The target is an RNA polymerase sigma subunit from Clostridium, possibly a single domain of it.

Target sequence: MKNSLEILNSNYKSEDGSFIYSLHERNHFNKDLYWEYYNAILNITESSLNKPLDKEISKMIFDTYNYFLKSIIWHLSTNDLSKIDNFPSEGINLYVERLSVRISSGYFEKRHIDECIFDEELQNPYYKAD

Its site is a mostly helical surface mixing hydrophobic, polar and charged side chains, and the binder is an 87-residue, three-helix miniprotein.

Starting binder: SDEMEELIEQAKEQFDLIMIHYMKVFGPDEETRKLFRRFTKGRKGPPRFFEPDDDDDDDDNEREFQEAQEELYRLLMRLLRLYRRSR

Computed backbone of the complex, before any changes:
Amino acid sequence: MKNSLEILNSNYKSEDGSFIYSLHERNHFNKDLYWEYYNAILNITESSLNKPLDKEISKMIFDTYNYFLKSIIWHLSTNDLSKIDNFPSEGINLYVERLSVRISSGYFEKRHIDECIFDEELQNPYYKAD
Amino acid sequence: SDEMEELIEQAKEQFDLIMIHYMKVFGPDEETRKLFRRFTKGRKGPPRFFEPDDDDDDDDNEREFQEAQEELYRLLMRLLRLYRRSR
Repeated sequence: MKNSLEILNSNYKSEDGSFIYSLHERNHFNKDLYWEYYNAILNITESSLNKPLDKEISKMIFDTYNYFLKSIIWHLSTNDLSKIDNFPSEGINLYVERLSVRISSGYFEKRHIDECIFDEELQNPYYKAD
Repeated sequence: SDEMEELIEQAKEQFDLIMIHYMKVFGPDEETRKLFRRFTKGRKGPPRFFEPDDDDDDDDNEREFQEAQEELYRLLMRLLRLYRRSR
């Protein structure tokens, strides 16, 4: 079992078995790896609410987040050959929105974000509300 | 022409701007450069970046990065709304 910082670092380095590796090396949207990455972000942002931002953690978050956004933009581009297999065409906006809220409102603005605020059409299968 | 194609080009340009601001705030490292270099090949000039130094980061640099990130998000969400309607 990997802790959240190990998961984030694995994505930052694009190591085999990470969500970013799947996007970059396999051109594949692996939903289980998305949730692994998302939950690592969730755990890191929740543990950071009362602490100053760590520059190295922030760098890893923004590197991986921006790579995810870039991969979507290039997938949608008709002039590029960077098509992603298993792309969640009907719900991609929900994948982006929940992650963006975790990073912007949760991590940087230090707000507690309850999973129940997100659209019920995309529920986190690995998170249990108390 | 098509609003989607215009938004895609705007988003690509905004992403290049984010790369510049990212490098100013965090400094370049090889993992970041490798990841982004493959996607910037041939489309735009290489991102301009600032070598990191030991001086305190300028608050303006971090604010500019956050603003650029928010603009990219807005462009992407507009693009994704159009994408869903065009399907």

All structures and outcomes here are computed predictions, not assay measurements. Each mutant is built on and compared with the baseline, the best design so far.

## Mutant 1: F65M

Problem: Suppose F65M is introduced into the binder's third helix. What happens to predicted binding?

Solution: It improves. Both side chains pack against target F62, but flexible methionine may fit better than a rigid ring. Binder I18 also reaches target F62, while binder F26 leaves it. F65M joins the baseline.

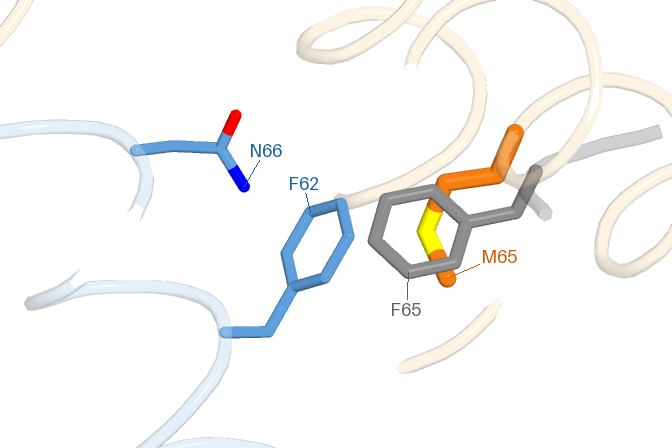
F65M beside target F62 and N66, with the old side chain gray, the new one orange and target residues blue. The close-ups each come from a single predicted structure, whose polar contacts are dashed; the text follows the consensus of the predictions, so the two can differ.

## Mutant 2: D56L

Problem: Is D56L, in a binder loop, predicted to mature affinity?

Solution: No, predicted affinity stays flat. Neither aspartate nor leucine touches the target steadily, so the added hydrophobic surface apparently finds no partner. The baseline stands.

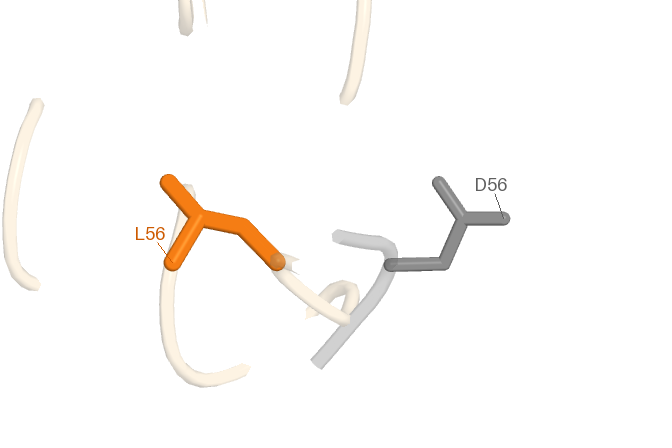
D56L, with no target residue close enough to draw.

## Mutant 3: L35A

Problem: Is L35A, in the binder's second helix, expected to enhance affinity, reduce it or be neutral?

Solution: The prediction is neutral. Leucine packs against target Y12 and D63, whereas alanine only grazes D63. Binder R38 may compensate by gaining contact with target S14 and a hydrogen bond to the Y12 backbone. Leucine stays.

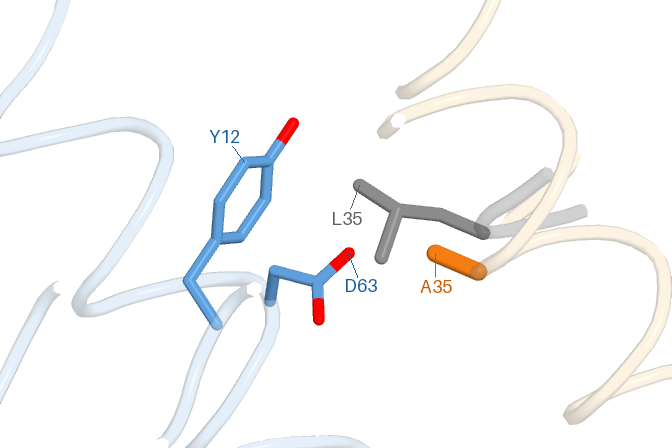
L35A beside target Y12 and D63.

## Mutant 4: I18F and L35V

Problem: What affinity change is expected from I18F, in the binder's first helix, together with L35V?

Solution: A predicted increase. Phenylalanine keeps isoleucine's contact with target F62 and extends to N66, while valine retains target Y12 and D63. Binder R38 makes the same gains as with L35A, and binder Y22 gains a hydrogen bond to target K59. The larger ring plausibly fills space, but neither substitution is tested alone. Both join the baseline.

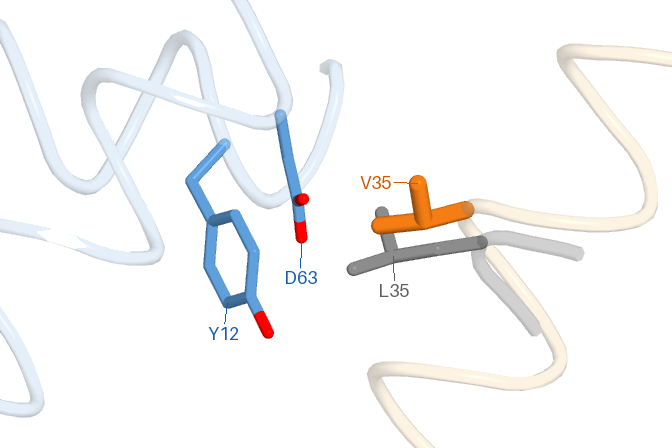
L35V beside target Y12 and D63.

## Mutant 5: D56L

Problem: On this baseline, does D56L make a stronger or weaker predicted binder?

Solution: Neither; it is modelled to bind about equally. The loop position again has no lasting target contact, and aspartate stays.

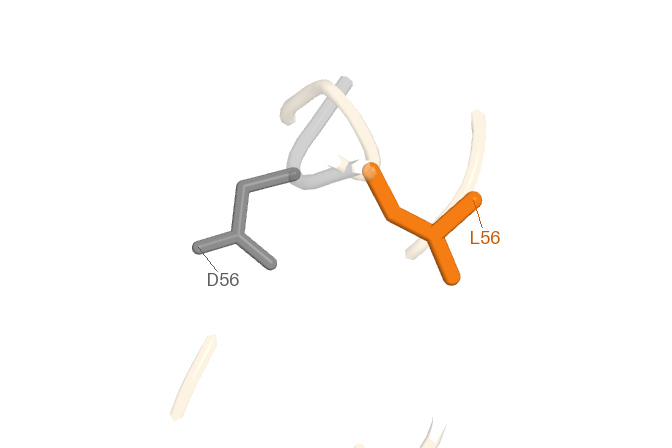
D56L, with no target residue within drawing range.

## Mutant 6: Y22F and R87Q

Problem: How does predicted binding fare with Y22F in the first helix and R87Q at the binder's tail?

Solution: It fares worse. Phenylalanine packs against target K59, F62 and D63 but loses tyrosine's hydrogen bonds to K59 and D63. Glutamine gives up arginine's salt bridge to target E90 and only brushes S89. Either loss could matter, and neither substitution is kept.

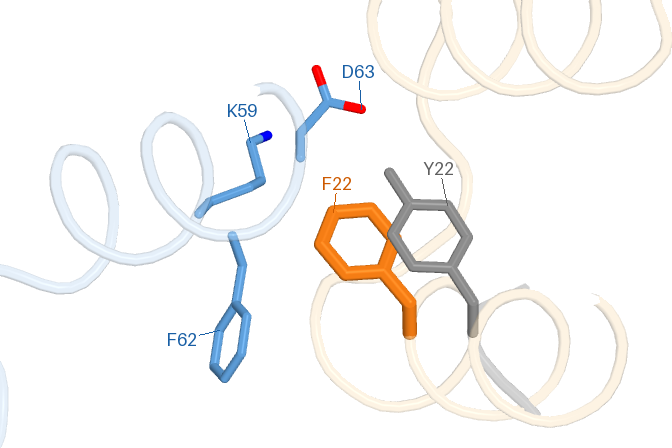
Y22F beside target K59, F62 and D63.

## Mutant 7: Y22F

Problem: Suppose Y22F is introduced alone. What happens to predicted binding?

Solution: It weakens. The same hydrogen bonds vanish, and neither broader packing nor a new salt bridge from binder D29 to target K59 makes up the difference. The hydroxyl seems valuable beside these charged target residues, so tyrosine stays. The separate effect of R87Q remains unknown.

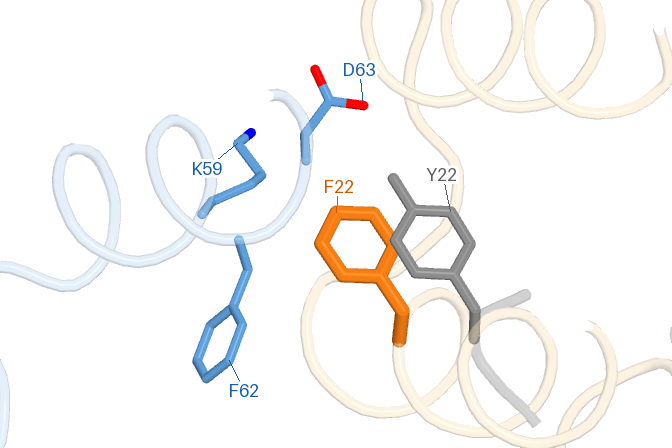
Y22F alone, beside target K59, F62 and D63.

## Mutant 8: R84Q

Problem: Would R84Q, late in the binder's third helix, count as affinity-maturing?

Solution: No, computed affinity stays level. Arginine scarcely reaches target N93; glutamine packs against it and hydrogen-bonds to the target S89 backbone. At the interface's edge, these contacts may merely replace ones with water. The baseline stands.

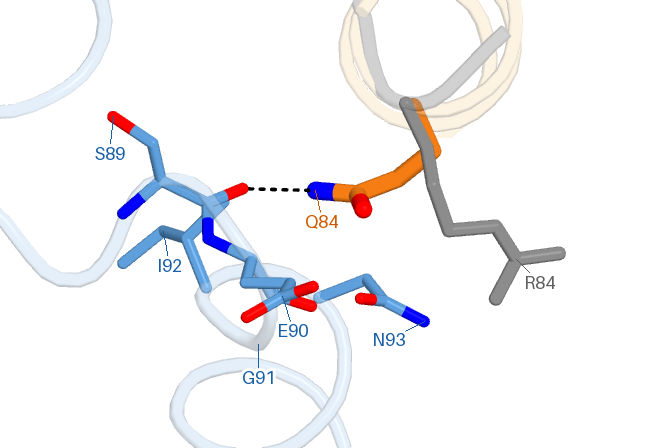
R84Q near target S89, E90 and N93.

## Mutant 9: E31M

Problem: How is the predicted effect of E31M, in the binder's second helix, best categorised?

Solution: Affinity-neutral. Methionine keeps glutamate's packing on target Y12 and adds K13, suggesting that neither the charge nor the extra contact counts for much. It is not kept.

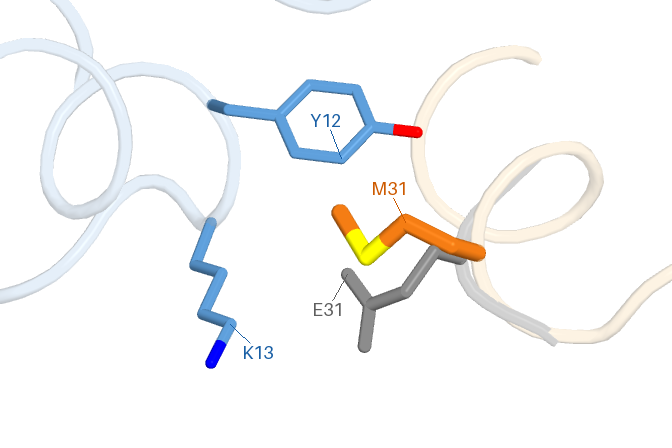
E31M beside target Y12 and K13.

## Mutant 10: Q66V and L79K

Problem: What affinity change is expected from Q66V with L79K, both in the binder's third helix?

Solution: A large predicted decrease, with no reliable placement on the target. In the baseline, binder Q66 has no steady contact and L79 packs against target L76. Lysine may force a charge into a hydrophobic patch, and valine favors helices less than glutamine does, but the causes cannot be separated. Both are dropped.

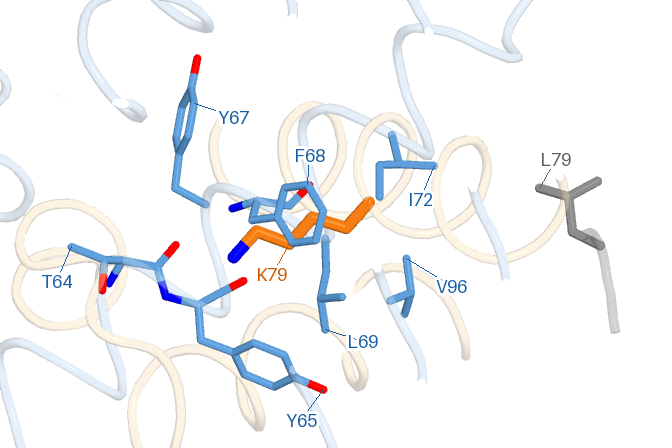
L79K laid onto the baseline's pose, near target Y65, F68, L69 and I72.

## Mutant 11: M4K and E62Y

Problem: With M4K in the first helix and E62Y in the third, is the binder predicted to be stronger or weaker?

Solution: Weaker. Binder position 4 makes no steady contact either way. Unlike glutamate, the new tyrosine packs against target F62, but binder Y22 loses its hydrogen bonds to target K59 and D63. That echoes Y22F, though neither substitution can be singled out. The baseline stands.

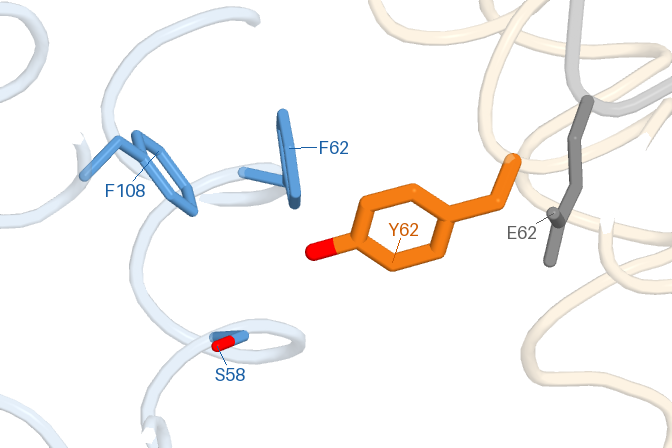
E62Y near target S58, F62 and F108.

## Mutant 12: K12E

Problem: How does K12E, in the binder's first helix, fare in predicted binding?

Solution: It fares worse. Lysine lies against target W74 and hydrogen-bonds to S77; glutamate trades both for a salt bridge with target K70. Binder F15 also loses target W74, and binder I8 loses target L76. The charge pair seems a poor exchange for this packing, so lysine stays.

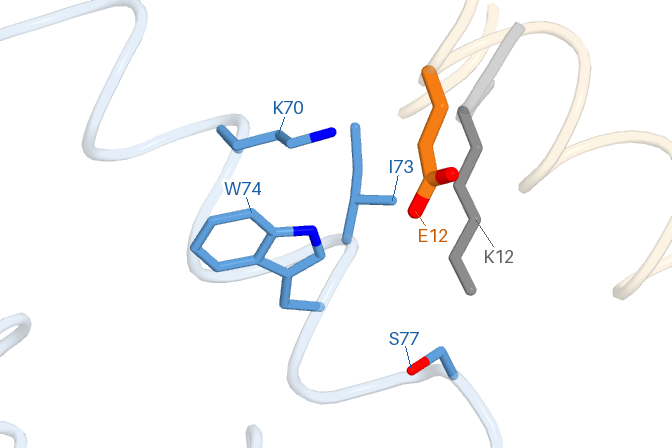
K12E near target K70, I73, W74 and S77.

## Mutant 13: R84S

Problem: Suppose the binder receives R84S. What happens to predicted binding?

Solution: Probably very little. Serine, like arginine, only skims target N93. Together with R84Q, this suggests a tolerant position. The baseline stands.

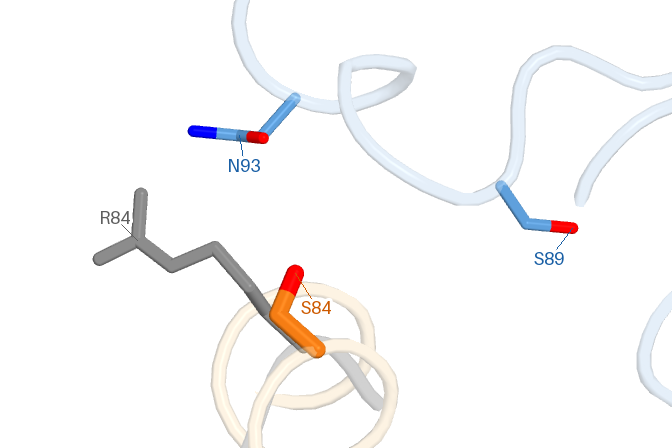
R84S near target S89 and N93.

## Mutant 14: I8L and E31H

Problem: Is I8L, in the binder's first helix, predicted to mature affinity when paired with E31H?

Solution: No, the pair erodes predicted affinity. Leucine keeps target L76 and S77 and adds I73, while histidine adds a hydrogen bond to target Y12. However, binder V35 loses target Y12, and binder T32 loses its bond to target K59. These mixed changes do not clearly explain the result. Neither substitution is kept.

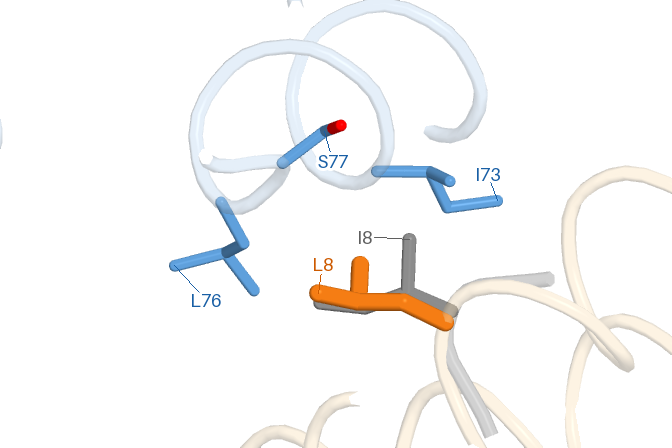
I8L beside target I73, L76 and S77.

## Mutant 15: E31A and F39Y

Problem: In the binder's second helix, are E31A and F39Y together expected to be enhancing, reducing or neutral?

Solution: They reduce predicted affinity. Alanine nearly loses target Y12. Tyrosine keeps target Y67 and hydrogen-bonds to D63, but gives up phenylalanine's packing on N66. Lost packing at either position, or the cost of burying a hydroxyl, could be responsible. The baseline stands.

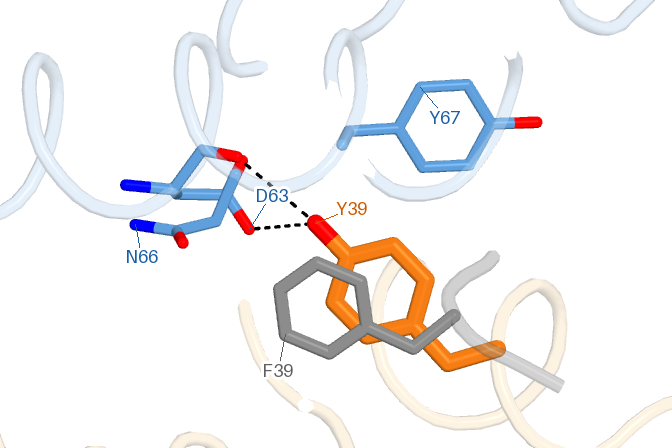
F39Y beside target D63, N66 and Y67.

## Mutant 16: K41W and L76V

Problem: What affinity change is expected from K41W in a binder loop with L76V in the third helix?

Solution: A predicted decrease. Lysine's hydrogen bonds to target H24, N27 and K70 give way to tryptophan packing on K70, I73 and W74. Binder K12 and F15 both lose target W74, perhaps displaced by the bulky ring. Valine keeps target L69 and adds I73, but its own effect is unresolved. Both are dropped.

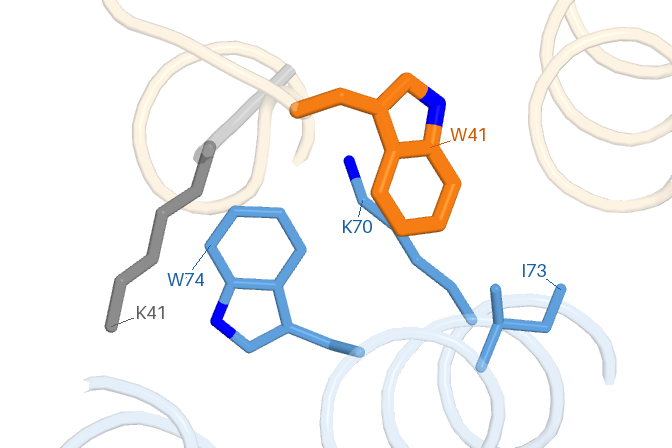
K41W near target K70, I73 and W74, with the old binder laid onto the new pose.

## What the target wants

The best design is mutant 4, carrying F65M, I18F and L35V. Its predicted binding is far better than the start's, with a confidently modelled interface.

Final binder: SDEMEELIEQAKEQFDLFMIHYMKVFGPDEETRKVFRRFTKGRKGPPRFFEPDDDDDDDDNEREMQEAQEELYRLLMRLLRLYRRSR

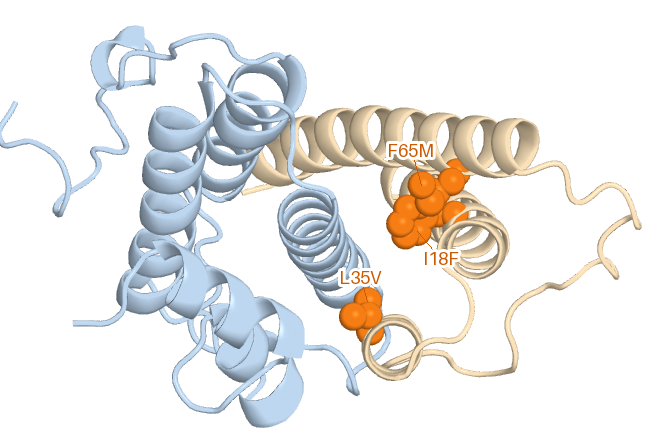
The final complex, with the target pale blue, the binder pale orange and side chains that differ from the start as orange spheres.

The predictions favor well-fitted hydrophobic side chains around target F62: methionine at binder position 65 and, alongside V35, phenylalanine at 18. Binder I8, L76, L79, L80 and Y83 cover the patch formed by target L69, L76, F87, I92 and V96, while binder F15 packs on target W74 and binder F39 on target Y67.

Among polar contacts, the clearest predicted preferences are tyrosine at binder position 22, bonding to target K59 and D63, and lysine at 12, against target W74 and S77. Binder K41 and R87 also make polar contacts, though neither is tested alone. Binder positions 56 and 84 tolerate the substitutions tried, as do 31 with methionine and 35 with alanine.

The predictions argue against removing the hydroxyl of binder Y22 or reversing the charge of binder K12, and, less certainly, against charge at binder position 79 or a bulky ring at 41. On this surface, a new contact is a poor guide to predicted improvement, especially when established ones are lost.